# A minibinder against ferredoxin-2

A phenylalanine next to a proline, in a loop near the end of the chain, marks this site on ferredoxin-2 from Comamonadaceae. A 73-residue minibinder meets the site with two helices and the loop between them. All structures are models, and computation rather than measurement decides whether a substitution strengthens binding, weakens it or leaves it alone.

Target sequence: MTTPKSQVTPTASHQVSVLPDGLNFVTDGVASVLESGLLGGVELPSSCRNGTCRECMCRLVSGNVRYRIDWPGLSADEKAEGWFLPCVALAQSDLQIEQPFAQAR

Starting binder: NNPERKFAFALLMQGVRARKNPEFIVRNQRKMGYSPEMLIELLEEIIEELRREGDYEAARIAERALEEARRLQ

Predicted structure:
Amino acid sequence: MTTPKSQVTPTASHQVSVLPDGLNFVTDGVASVLESGLLGGVELPSSCRNGTCRECMCRLVSGNVRYRIDWPGLSADEKAEGWFLPCVALAQSDLQIEQPFAQAR
Amino acid sequence: NNPERKFAFALLMQGVRARKNPEFIVRNQRKMGYSPEMLIELLEEIIEELRREGDYEAARIAERALEEARRLQ
Repeated sequence: MTTPKSQVTPTASHQVSVLPDGLNFVTDGVASVLESGLLGGVELPSSCRNGTCRECMCRLVSGNVRYRIDWPGLSADEKAEGWFLPCVALAQSDLQIEQPFAQAR
Repeated sequence: NNPERKFAFALLMQGVRARKNPEFIVRNQRKMGYSPEMLIELLEEIIEELRREGDYEAARIAERALEEARRLQ
């Protein structure tokens, strides 16, 4: 058992809305969108969870994210088309995303 | 090179590889605004690819989703 670091930068709570089913959860912008969903009872598709396999990729309709890794597996064209990687994305605002296979758990 | 088609393909593949219920896959892609005709075309491509990869369980799920999409035409 390890003692977690207490270094947390509190940020405003962000709402994530998931289309088309209208699922919602909150993220603090410190946990990834994927992790925040799990904590909030919304399961998003994933596989590797480290940003390399692109199995979590879905559409970011509105809002802003940054990535906790230096080289997410997205091209500039894919980012411009609205793709993002929830498994390594950190919300910078409220988000609206399209993930038709998200499920309440 | 249609961005919406690329999104639909990737999301269908995710749903099938995640072993989601075939009717759920099709229903929610329809909610996204994708026509049954587009879903049929994409699922035929997905089935071929999954069989080539050897993921026969995912291919079976995709086949059932294809049946569902055809039923909605």

Every substitution is in the binder. Each mutant is compared with the parent sequence, meaning the best design so far.

## Around target P100, F101 and D21

Problem: What does L11M, in helix 1, do?

Solution: It is expected to help greatly and joins the parent sequence. L11 rests against target P100, whereas M11 also reaches target W83. Methionine's longer, flexible chain probably bridges the two rings better, although binder M32 loses touch with P100.

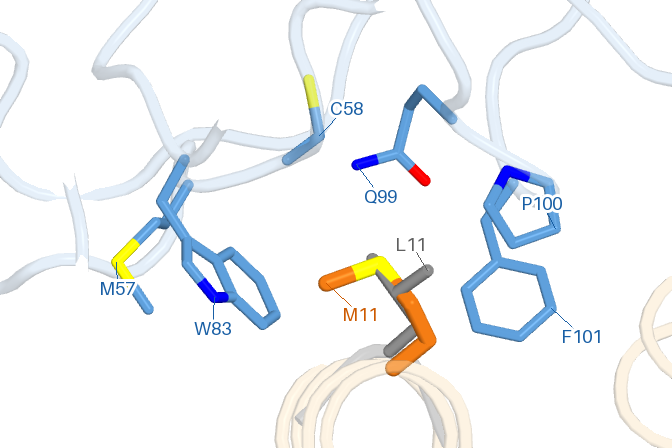
L11M with target W83 and P100; in close-ups, the old side chain is gray, the new one orange and target residues blue. Here and below, any dashes link polar atoms that lie close in one sampled model; some don't hold up in repeat predictions, and the text doesn't count them.

Problem: How does I25V, in helix 2, fare?

Solution: It is expected to hurt badly. I25 lies against target F101, and the mutant cannot be placed reliably. Valine, one carbon smaller, may fall short of the ring.

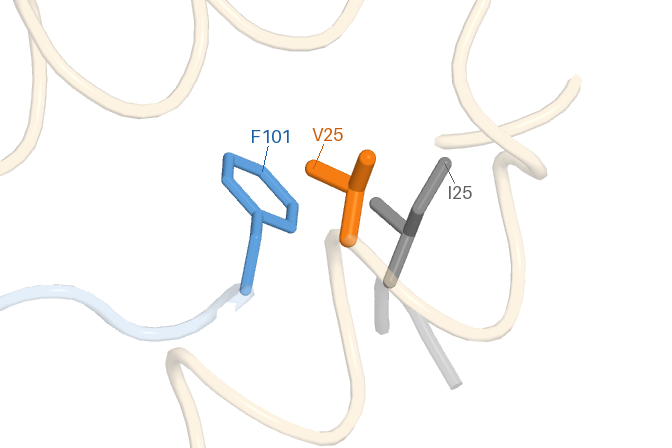
I25V with target F101.

Problem: What follows from N28L, in helix 2?

Solution: This is expected to hurt severely. N28 hydrogen-bonds to target D21 and the P100 backbone. Leucine still touches P100 and F101 but can form neither bond, a likely cause, though contacts also shift elsewhere.

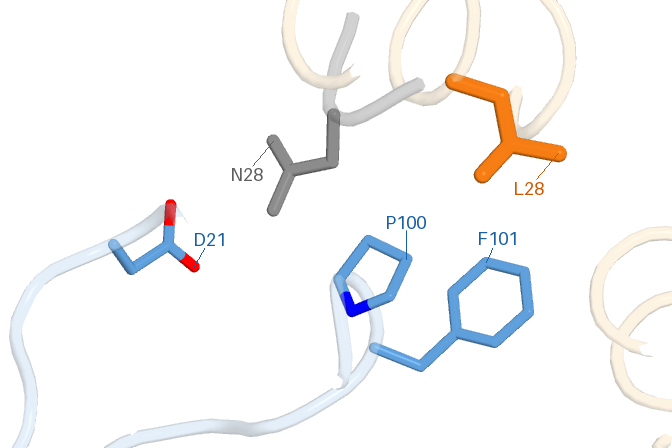
N28L with target D21, P100 and F101.

Problem: What about K31R, in helix 2?

Solution: It is expected to hurt greatly. Both lysine and arginine lean on target P20 and form a salt bridge with D21, so the contacts do not explain the result.

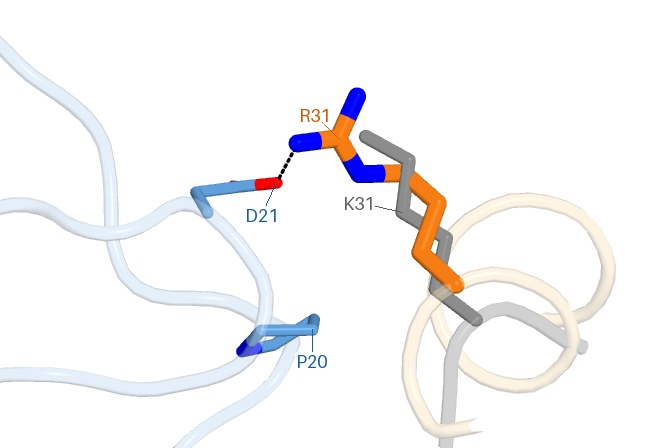
K31R with target P20 and D21.

Problem: What is the effect of I25G, in helix 2?

Solution: The substitution is expected to hurt badly, and no dependable binding position emerges. Glycine removes the side chain facing target F101 and tends to destabilize helices. Together with I25V, this suggests that the position needs isoleucine's bulk.

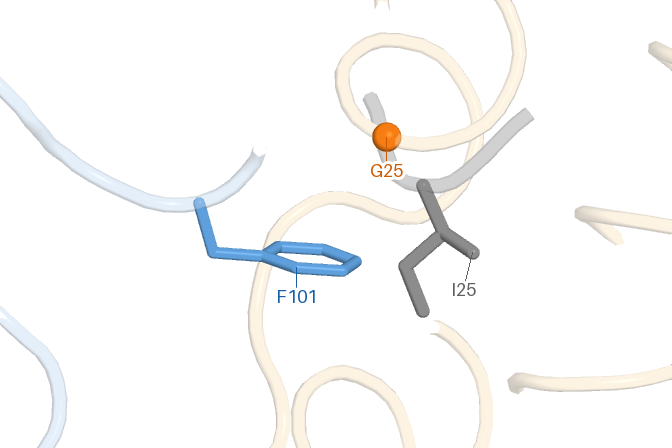
I25G with target F101.

## The connecting loop and its flanking helices

Problem: How does Q14E, in helix 1, affect binding?

Solution: It is expected to hurt severely, leaving the complex uncertain. Q14 hydrogen-bonds to target Q99 and the backbone of E55 and M57. Glutamate has a similar shape but cannot donate hydrogen bonds, and it may be repelled by E55.

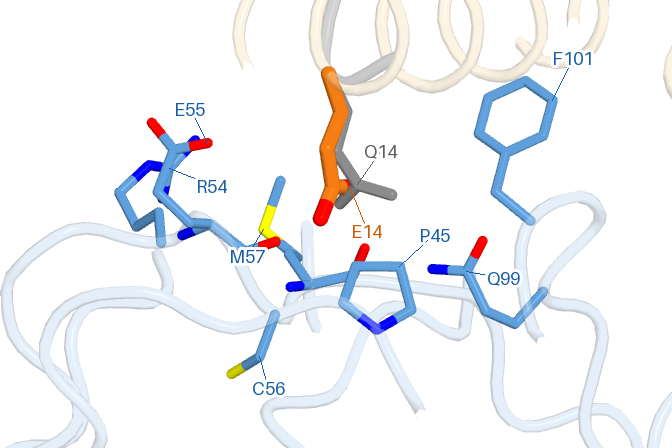
Q14E, overlaid on the parent's pose, with target E55, M57 and Q99.

Problem: What happens with K20E in the loop plus M32V in helix 2?

Solution: The pair is expected to hurt greatly and yields no trustworthy model. In the parent sequence, K20 hydrogen-bonds to target Q103, and M32 touches target P20 and E98. Either the reversed charge or the shorter side chain could be responsible.

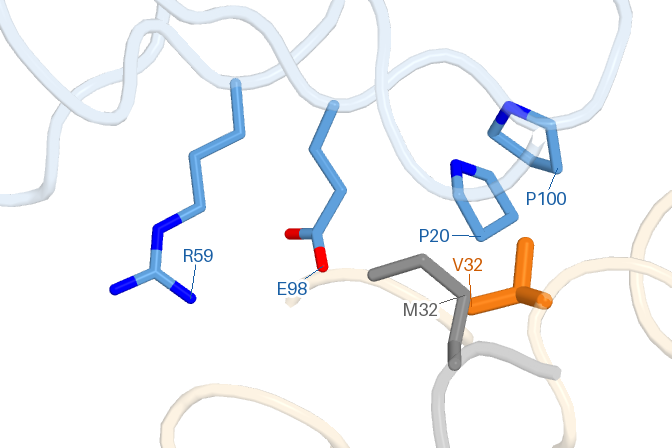
M32V with target P20, E98 and P100.

Problem: What do the loop substitutions K20Y and N21S do together?

Solution: They are expected to make little difference and are not kept. Y20 trades the hydrogen bond to target Q103 for contact with P45 and F101, while binder Q29 leaves F101. Gains and losses may cancel. Neither N21 nor S21 engages the target steadily.

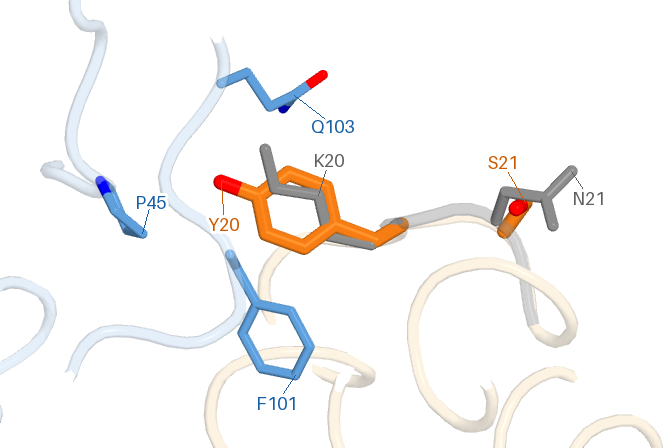
K20Y and N21S with target P45, F101 and Q103.

Problem: How does K31G, in helix 2, compare?

Solution: It is expected to hurt badly, with no convincing placement on the target. Glycine can neither cover target P20 nor pair with D21. Since arginine also fares poorly, the preference seems to be for lysine itself.

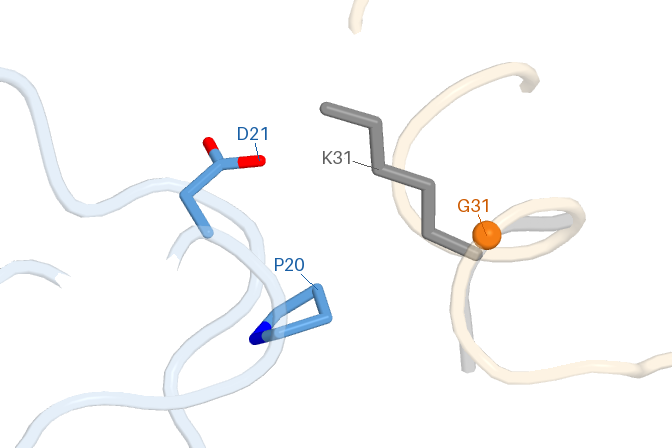
K31G, overlaid on the parent's pose, with target P20 and D21.

## Helix 1 near target W83

Problem: What comes of M11L with R17L, both in helix 1?

Solution: Together they are expected to hurt greatly, and the binder's position becomes unclear. M11L undoes the substitution that reaches target W83, making it a plausible cause. R17 has no lasting target contact, but its replacement may contribute too.

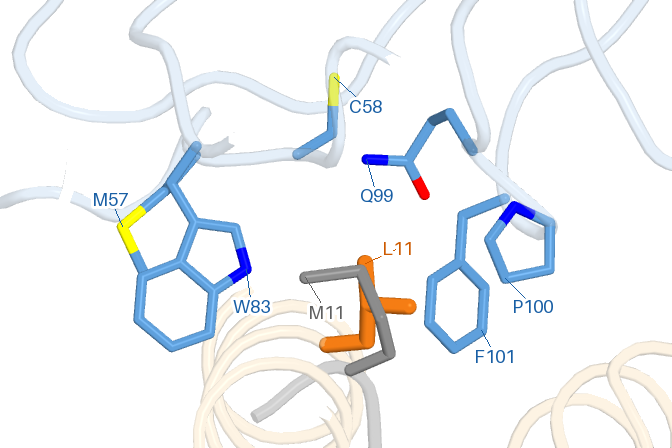
M11L with target W83 and P100.

Problem: What does F7I, in helix 1, change?

Solution: It is expected to hurt severely, giving no reliable complex. F7 nestles among target C58, R59, W83 and E98. The smaller, branched isoleucine probably cannot fill the space of a flat ring.

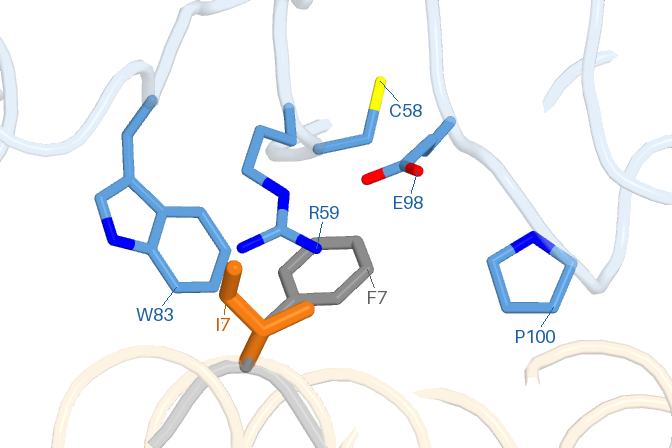
F7I, overlaid on the parent's pose, with target C58, R59, W83 and E98.

Problem: And P3K, at the start of helix 1?

Solution: Binding is expected to stay about the same, so the parent sequence stands. Binder P3 only grazes target R59, while K3 lies against E81 without forming a salt bridge. This edge contact appears to add little.

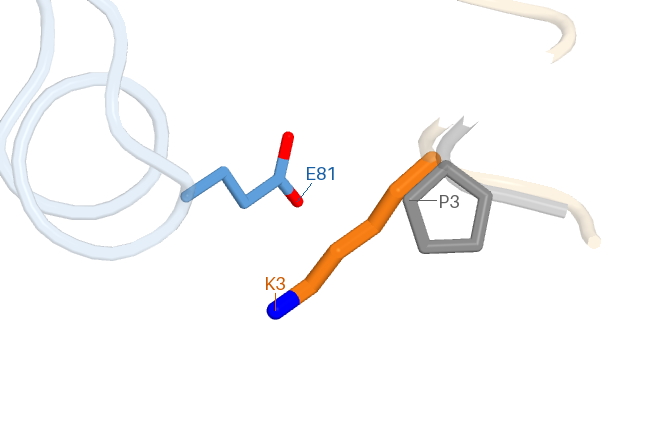
P3K with target E81.

## Along target E98 to Q103

Problem: What results from N21S in the loop plus N28Q in helix 2?

Solution: The pair is expected to help, and both join M11 in the parent sequence. Q28 keeps the hydrogen bonds to target D21 and the P100 backbone and still touches P100 and F101. Binder M32 regains P100, Q29 loses F101, and S21 makes no steady contact. The longer amide may fit better, but neither substitution is tested alone.

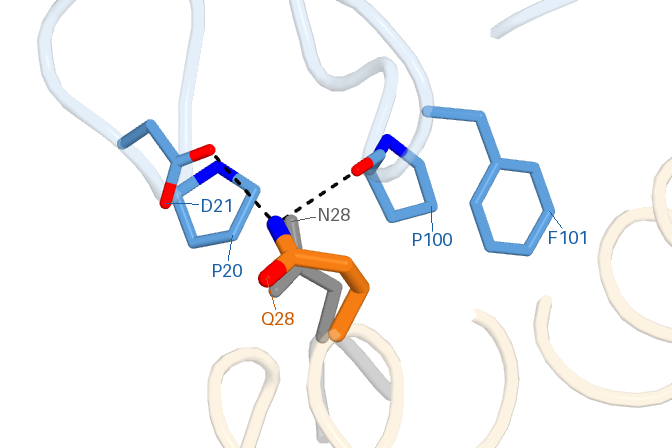
N28Q with target D21, P100 and F101.

Problem: How do F24W and Q29L, in helix 2, fare?

Solution: They are expected to leave binding roughly unchanged and are not adopted. Like F24, W24 meets target F101 and Q103. Q29 only brushes P100, whereas L29 reaches F101. The loss of binder K20's hydrogen bond to Q103 may offset this gain.

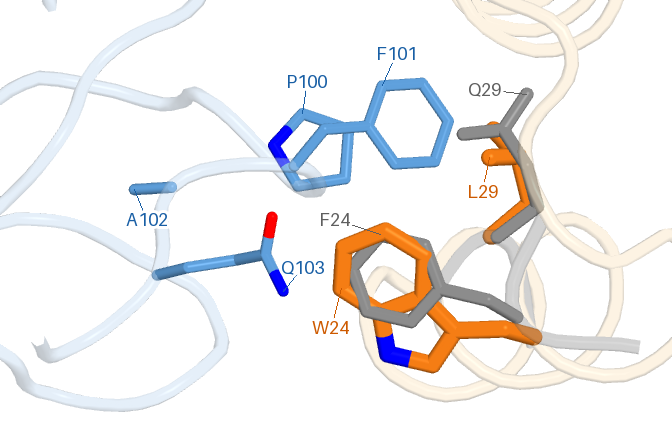
F24W and Q29L with target P100, F101 and Q103.

Problem: What do E4S and F7Y, in helix 1, do?

Solution: They are expected to hurt. Y7 keeps the ring's contacts and adds hydrogen bonds to the backbone of target R59 and E98, but S4 gives up the salt bridge with R59. That loss may outweigh the new bonds, though tyrosine could carry its own cost.

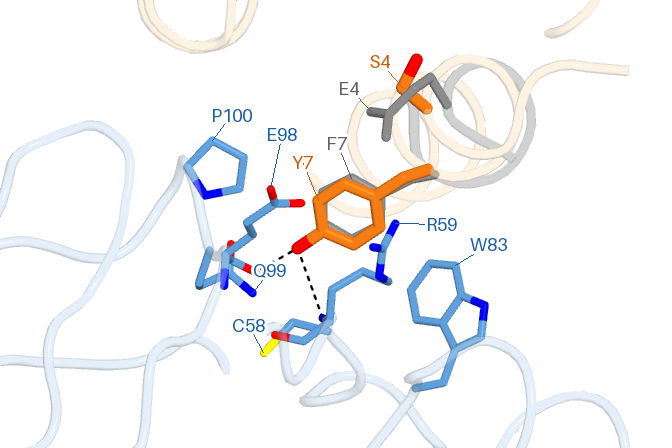
F7Y and E4S with target R59, W83 and E98.

Problem: What about F24L, in helix 2?

Solution: This is expected to hurt greatly. Leucine loses target Q103 and scarcely reaches F101, while binder K20 lets go of Q103 and M32 of P100. A broad ring seems necessary here.

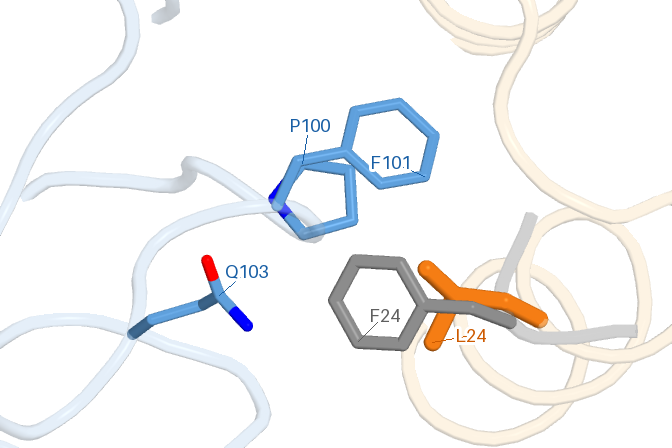
F24L with target F101 and Q103.

Problem: What follows from Q14D with G15E, in helix 1?

Solution: The mutant is expected to hurt badly and cannot be positioned with confidence. Aspartate, like glutamate, lacks the amide that Q14 offers target E55, M57 and Q99. G15 sits just at the edge of target F101, so a larger residue might also crowd that ring.

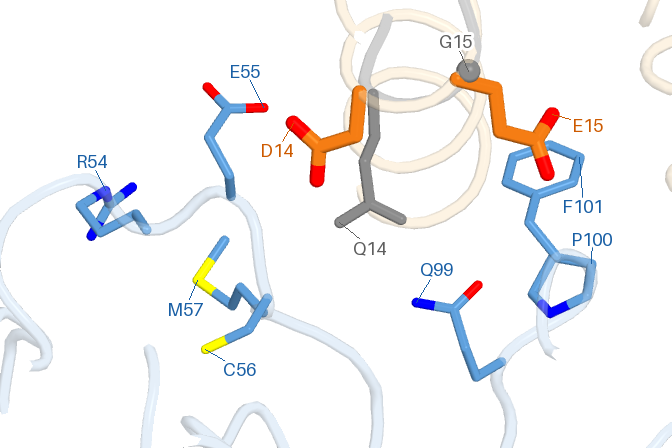
Q14D and G15E, overlaid on the parent's pose, with target E55, M57, Q99 and F101.

Problem: How do F24Y and M32R, in helix 2, affect binding?

Solution: Together they are expected to hurt severely. Y24 keeps target F101 but loses Q103, as does binder K20. R32 gains a salt bridge with target E98, yet abandons P20 and P100 and approaches the positive R59. Lost packing and repulsion are plausible causes, but the two substitutions cannot be separated.

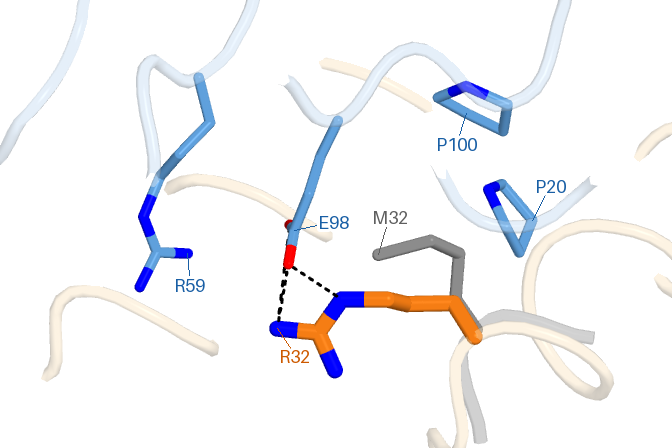
M32R with target P20, R59, E98 and P100.

## What the target wants

The best design carries L11M, N21S and N28Q, and is predicted to bind far better than the starting binder.

Final binder: NNPERKFAFAMLMQGVRARKSPEFIVRQQRKMGYSPEMLIELLEEIIEELRREGDYEAARIAERALEEARRLQ

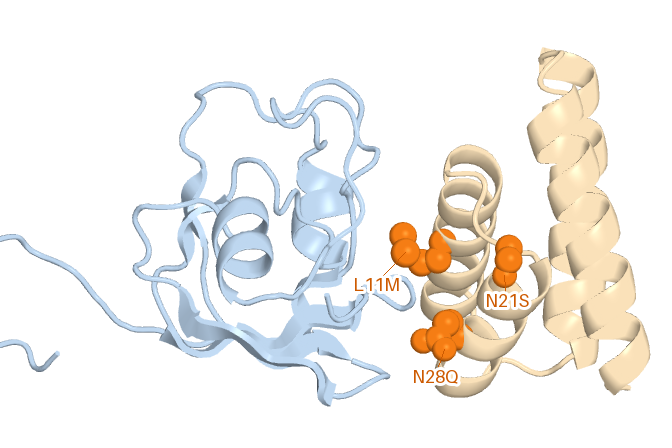
The final complex, with the target pale blue, the binder pale orange and side chains that differ from the start as orange spheres.

In helix 1, the predictions favor phenylalanine at 7 beside target W83 and methionine at 11, which in the final model keeps P100 but no longer W83. They also favor glutamine at 14, hydrogen-bonding to the target's backbone and Q99. Binder E4 and K6 pair with target R59 and E81, though neither is tested alone.

In helix 2, they favor an aromatic ring at 24 and isoleucine at 25 against target F101, an amide at 28 for D21 and the P100 backbone, and lysine at 31 for P20 and D21. Methionine is the safest choice at 32, although its replacements are only tried in pairs. Binder positions 3, 20, 21 and 29 appear more tolerant.

The predictions argue against smaller side chains at 7, 24, 25 and 31, an acid at 14 and leucine at 28. Even the conservative K31R is disfavored, so keeping the same contacts does not guarantee the same predicted binding.